Target, bacterial 6,7-dimethyl-8-ribityllumazine synthase: MSDEVQKSHPDELARQLYDVSFCIVAARFNDAIVDKLLTGAREALARCGVSESAITVLRVAGAYELALAAQKAARTGRFDGIIALGAVIRGGTPHFEYVSGECMAGLTRVSLDCDIPLGNGVLTVDTIEQALDRAGGSEGNKGEEAALAAAELVSLVRALDG

Starting design, an 89-residue minibinder: GKSEMMKLFDEVVDYRYEVYEQGRDDEEVLERAIEKFQEFGERFEETLEAGDHPDFNDRALENVRGYIEYSLRVAREDLARVRREKAAQ

The site on the target combines a helical stretch (D11, E12, A14 and R15), the end of another helix (E43, A46 and R47), the strand residue S21, and loop residues including H9, Y18 to V20, G49 to S51, S53 and A54. The binder meets it with helix 1, helix 3 and the loop before helix 3.

All structures here are models, and every effect on binding is computed from them rather than measured. Each variant makes one substitution in the template, the best design so far, and is compared with it.

Y17M, in helix 1 of the binder, is predicted to bind better. The tyrosine touches only the target's H9, whereas methionine also lies against D11 and E12. A flexible, uncharged chain probably follows this surface more closely than a rigid ring. M17 joins the template.

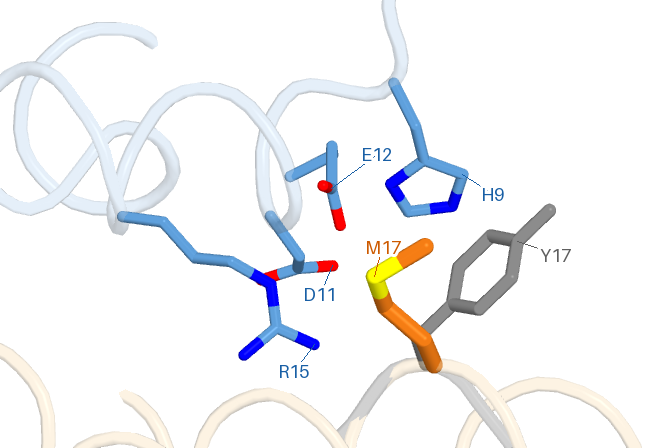
Y17M near the target's H9, D11, E12 and R15, with the old side chain in gray, the new one in orange and target residues in blue. Dashes in these pictures mark polar contacts in a single prediction; the discussion ignores those that don't recur across predictions.

With R59N, in helix 3, predicted affinity decreases. Arginine rests against the target's D19 and S21 and hydrogen-bonds to S21. Asparagine bonds instead to the backbone of D19 and V20, which apparently does not replace the long, positive chain beside an acidic residue. The template keeps R59.

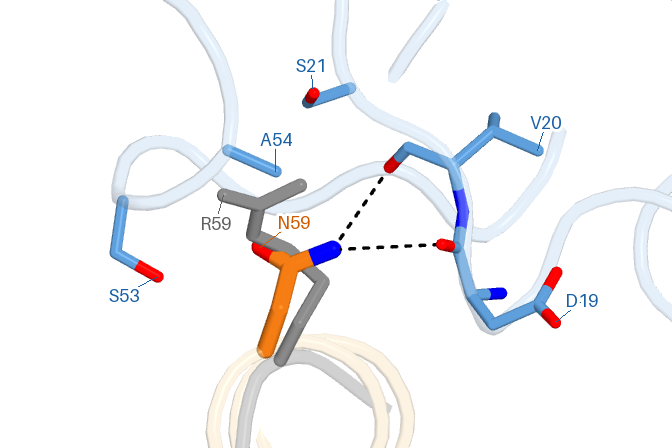
R59N with the target's D19, V20, S21, S53 and A54.

M17R is expected to be a much weaker binder. Arginine forms a salt bridge with the target's E12, but gives up methionine's contacts with H9 and D11 and brings a positive charge close to the target's R15. Repulsion and lost packing together seem to outweigh the new pairing, and M17 stays.

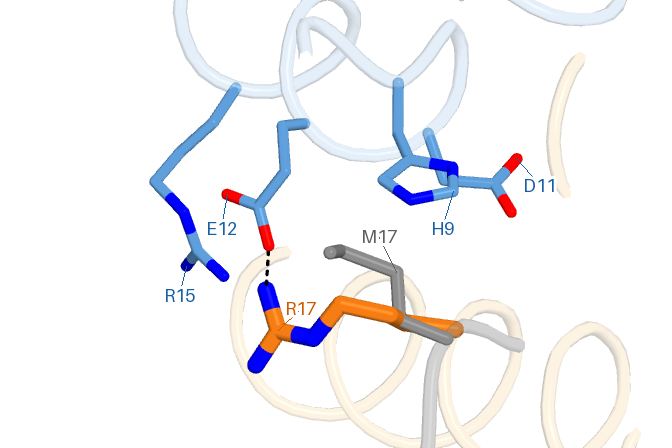
M17R with the target's H9, D11, E12 and R15.

M6R, in helix 1, comes out about level in the prediction. Both side chains lean on the target's Y18, and arginine adds a hydrogen bond to it, while the binder's R59 loses its bond to S21. With no net gain, the substitution is not kept.

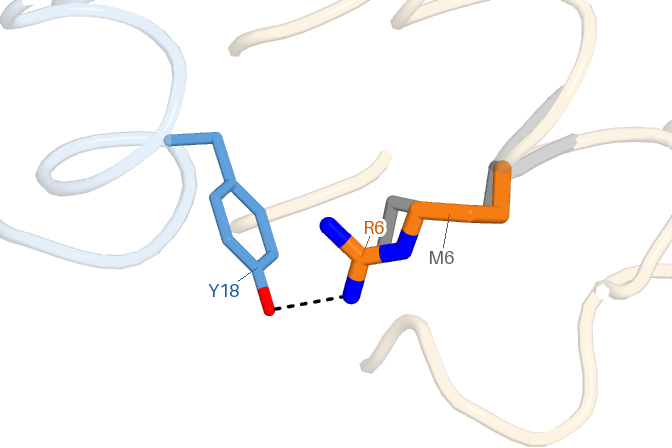
M6R beside the target's Y18.

F9L, also in helix 1, comes out ahead in the prediction. Phenylalanine touches the target's A14, R15 and Y18, while leucine touches only Y18, and the bond from the binder's R59 to S21 again disappears. These losses do not explain the gain, though the smaller side chain may fit more comfortably. L9 joins M17 in the template.

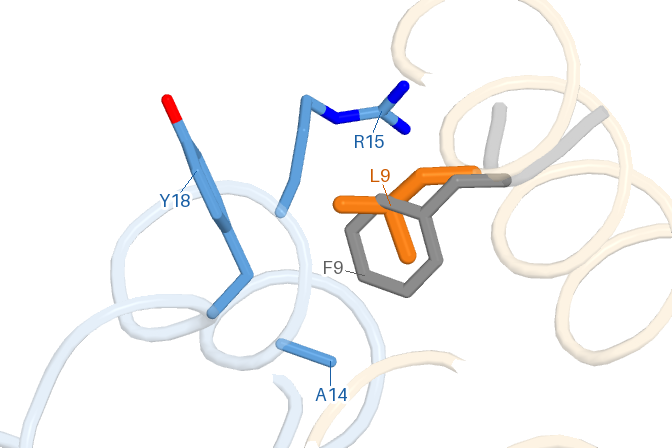
F9L with the target's A14, R15 and Y18.

Y20E leaves predicted affinity essentially unchanged. This helix 1 tyrosine has no lasting contact with the target, and glutamate forms a salt bridge with the target's R47. However, the binder's neighboring E21 loses its own bridge to R47, along with its proximity to the like-charged D11. The arginine appears simply to swap partners, and the template retains Y20.

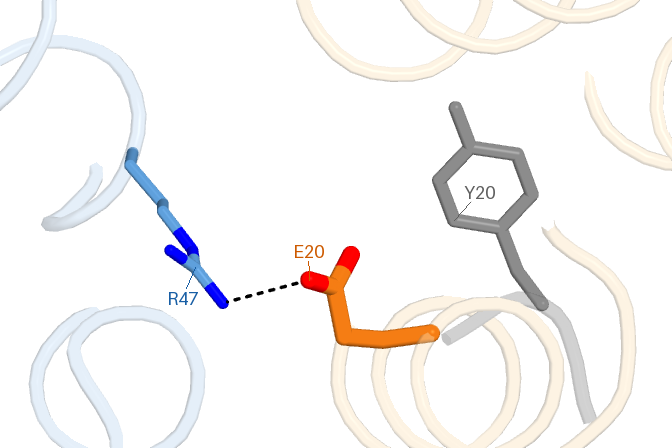
Y20E near the target's R47, with the old binder laid onto the new pose.

A60V, in helix 3, is predicted to bind worse. Valine meets the same target residues as alanine, Y18 and D19, but the binder's N63 loses contact with G49. The branched side chain may hold the helix slightly away from the target, and it is also less suited to a helix than alanine. A60 remains.

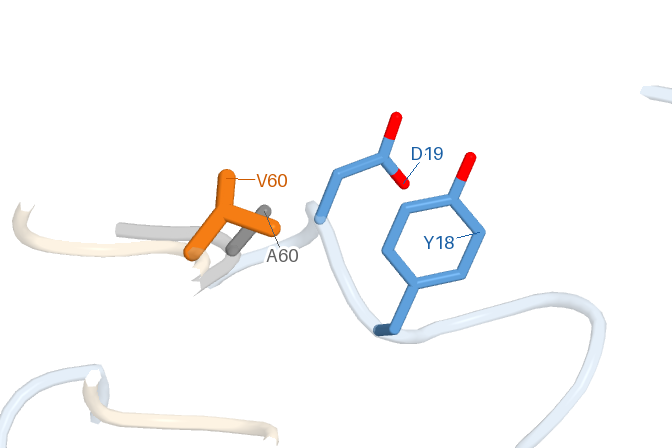
A60V against the target's Y18 and D19.

K7R makes no appreciable difference to predicted binding. Neither residue at this helix 1 position contacts the target consistently, and the charge is the same. The template is unchanged.

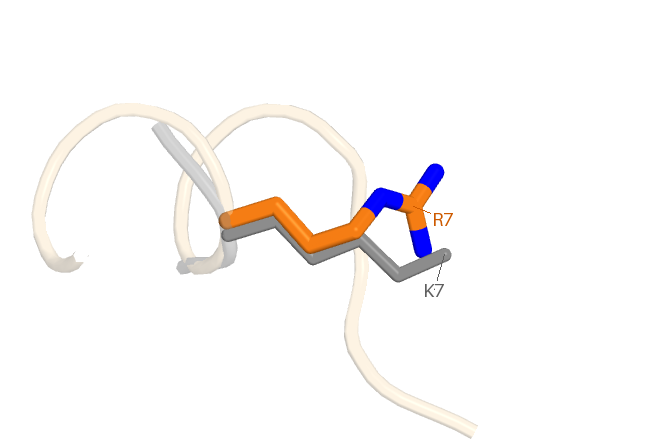
K7R, with no target residue close enough to be drawn.

Predicted affinity decreases sharply with N63R, in helix 3. Asparagine hydrogen-bonds to the backbone of the target's Y18, V20 and S51 and to the S51 side chain, while nestling against Y18 and G49. Arginine still touches Y18, but shifts toward D19 and A54, bonding to S21 and the backbone of D19 and V20. The short amide probably fits between the target's two loops in a way that the longer chain cannot, so N63 is retained.

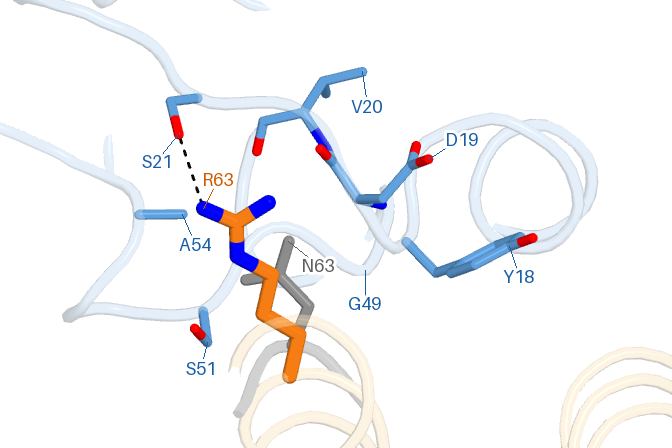
N63R among the target's Y18, D19, V20, S21, G49, S51 and A54.

P54S is expected to bind about as well as the template. Neither proline nor serine at this position in the binder's loop makes a stable contact with the target. The substitution is not carried forward.

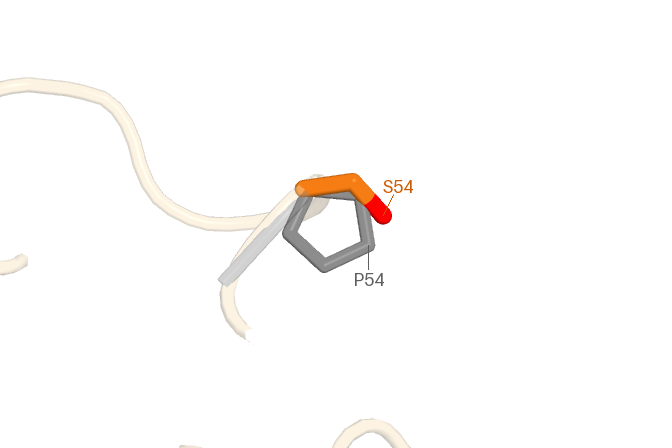
P54S, with no target residue near enough to appear.

F56I, in the same loop, comes out behind in the prediction. Phenylalanine lies against the target's Y18, whereas isoleucine makes no persistent contact. Hydrophobicity alone seems insufficient without the reach of the ring, and F56 stays.

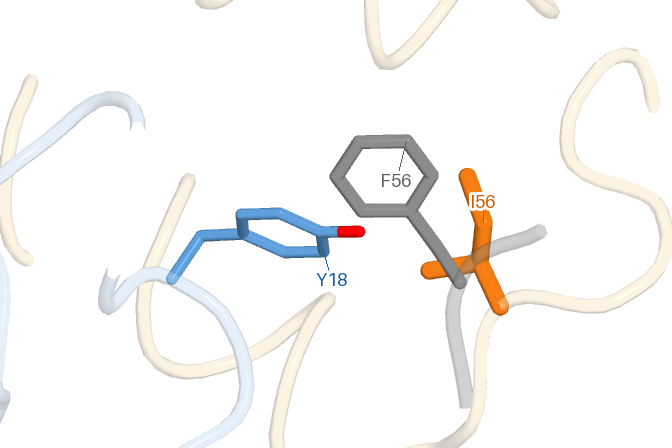
F56I beside the target's Y18.

Y70V, in helix 3, is predicted to bind far worse. Tyrosine covers the target's A46 and R47, but valine reaches only A46, and the salt bridge from the binder's R73 to the target's E43 is also lost. The large ring likely helps seat this end of the helix. The template keeps Y70.

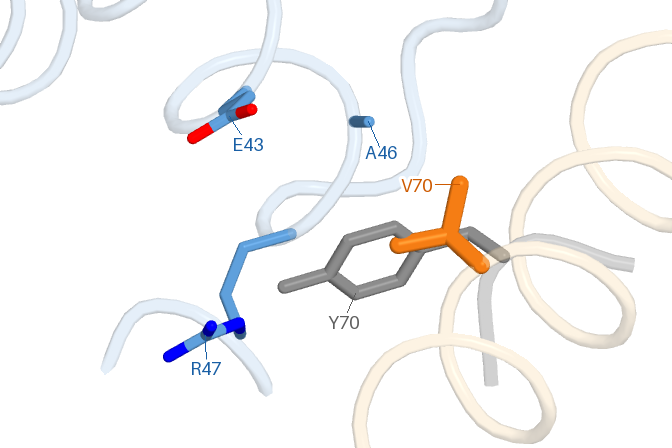
Y70V with the target's E43, A46 and R47.

Y67L, a turn earlier in helix 3, is expected to be a weaker binder. Leucine preserves tyrosine's contacts with the target's A14 and G49 but cannot hydrogen-bond to D11. Helix 1 adjusts as well: the binder's V13 gains contacts with E12 and A14, R16 bonds to the D11 backbone, and E21 loses its bridge to R47. The missing polar link to D11 is a plausible cause of the decline, and Y67 stays.

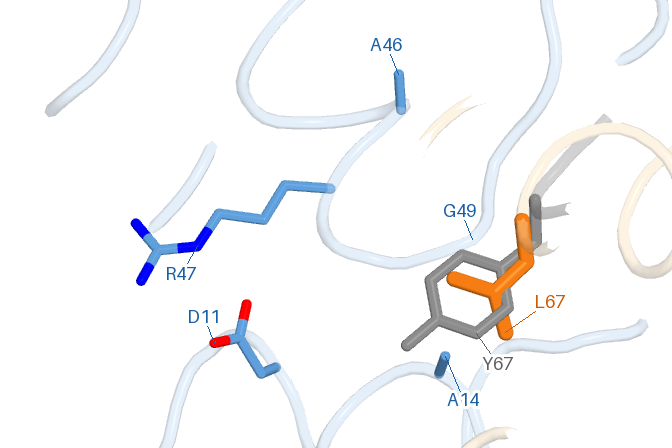
Y67L with the target's D11, A14, A46, R47 and G49.

For R16K, in helix 1, predicted affinity holds steady. Lysine keeps both the packing and the salt bridge with the target's D11. It also avoids arginine's close approach to the positive R47 of the target, without evident benefit, so the template retains R16.

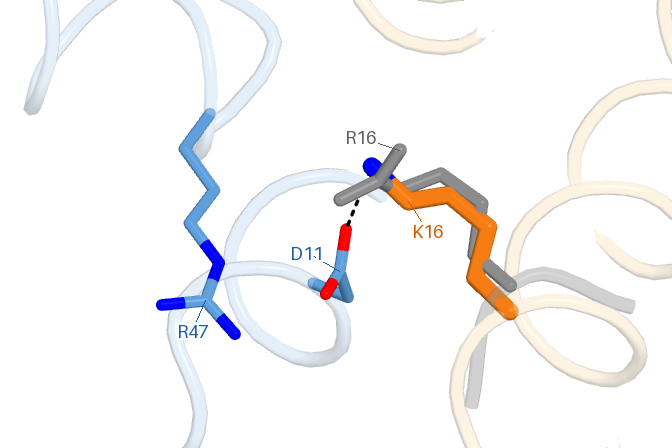
R16K with the target's D11 and R47.

E62F, in helix 3, comes out roughly even in the prediction. Glutamate and phenylalanine each only graze the target's S51 and S53, so the ring probably finds little surface to bury. It is not adopted.

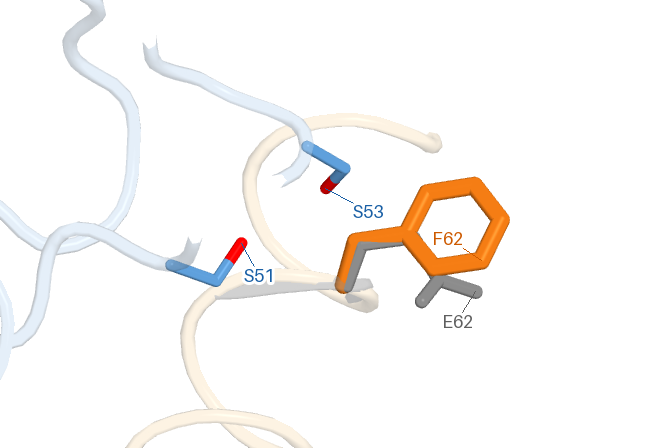
E62F near the target's S51 and S53.

Y67Q comes out far behind in the prediction. Glutamine still touches the target's A14 and G49, but hydrogen-bonds to the A46 backbone instead of D11. The binder's R59 regains its bond to S21, while R16 no longer lies against D11 and M17 loses H9. As with leucine, the link from position 67 to D11 is gone, and the looser contact of helix 1 may account for the larger drop. Y67 is kept.

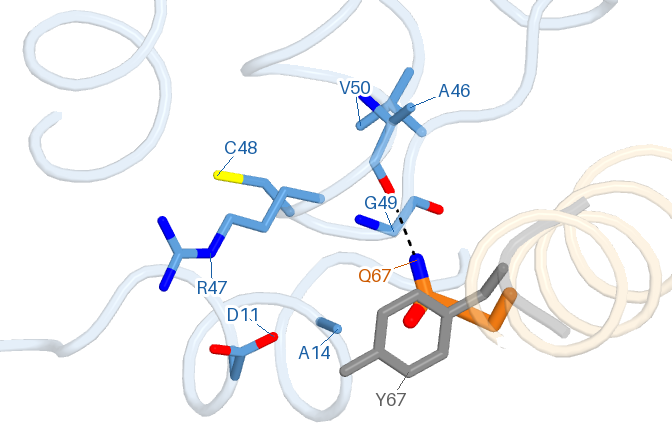
Y67Q with the target's D11, A14, A46, R47, C48, G49 and V50.

E62Q is predicted to bind much like the template. Glutamine brushes the target's S51 and S53 just as lightly as glutamate, suggesting that charge matters little at this edge. E62 remains.

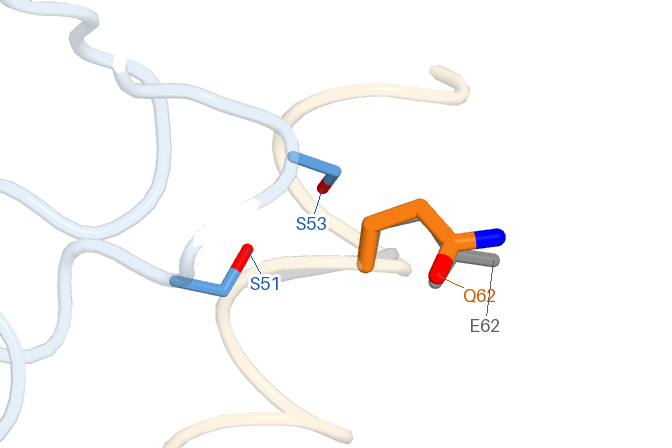
E62Q near the target's S51 and S53.

With Y67K, predicted affinity stays about the same. Lysine replaces tyrosine's hydrogen bond to the target's D11 with a salt bridge, keeps A14 and G49, and adds contact with R47, including a bond to its backbone. Together with leucine and glutamine, this suggests that a polar tip able to reach D11 matters more than the ring itself. The template is left as it is.

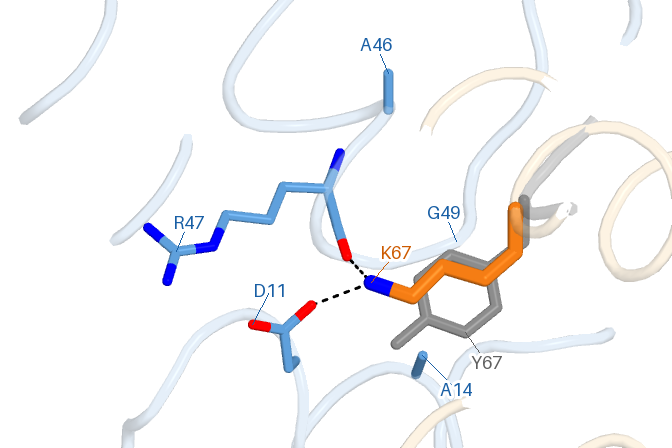
Y67K with the target's D11, A14, A46, R47 and G49.

The best design overall carries F9L and Y17M. It is predicted to bind better than the starting design, and its interface is modeled with confidence.

Final design: GKSEMMKLLDEVVDYRMEVYEQGRDDEEVLERAIEKFQEFGERFEETLEAGDHPDFNDRALENVRGYIEYSLRVAREDLARVRREKAAQ

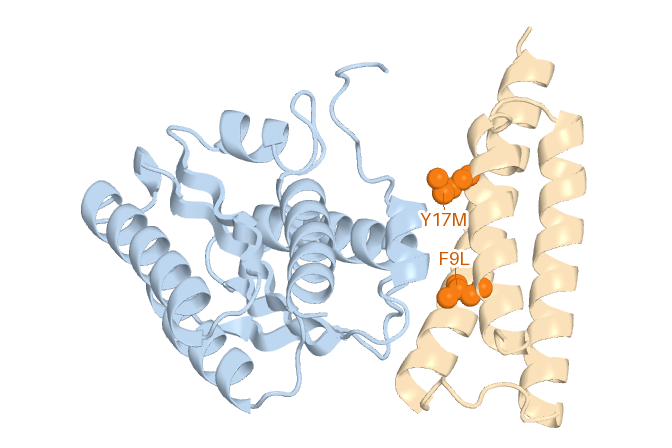
The final complex, with the target in pale blue, the binder in pale orange and the side chains that differ from the start as orange spheres.

On helix 3 of the binder, the predictions favor a short amide at 63 to hydrogen-bond with the target's loop backbone, a large ring at 70 to cover A46 and R47, and a long side chain with a hydrogen-bond donor at 67, tyrosine or lysine, to reach D11. Alanine is preferred to valine at 60, and arginine to asparagine at 59. Around the target's Y18, they favor phenylalanine at binder position 56 and leucine at 9. Helix 1 does best with flexible, uncharged methionine at 17, and accepts either arginine or lysine at 16 opposite D11. The binder's D10 and D14 pair with the target's R15, and its R73 with E43, though no substitution tests these positions directly.

The predictions weigh most heavily against arginine at 17 or 63, a small side chain at 70, and a residue at 67 that fails to engage D11. The substitutions tried at 6, 7, 20, 54 and 62 have little predicted effect, and an added salt bridge or hydrogen bond offers no expected gain when it displaces an existing one.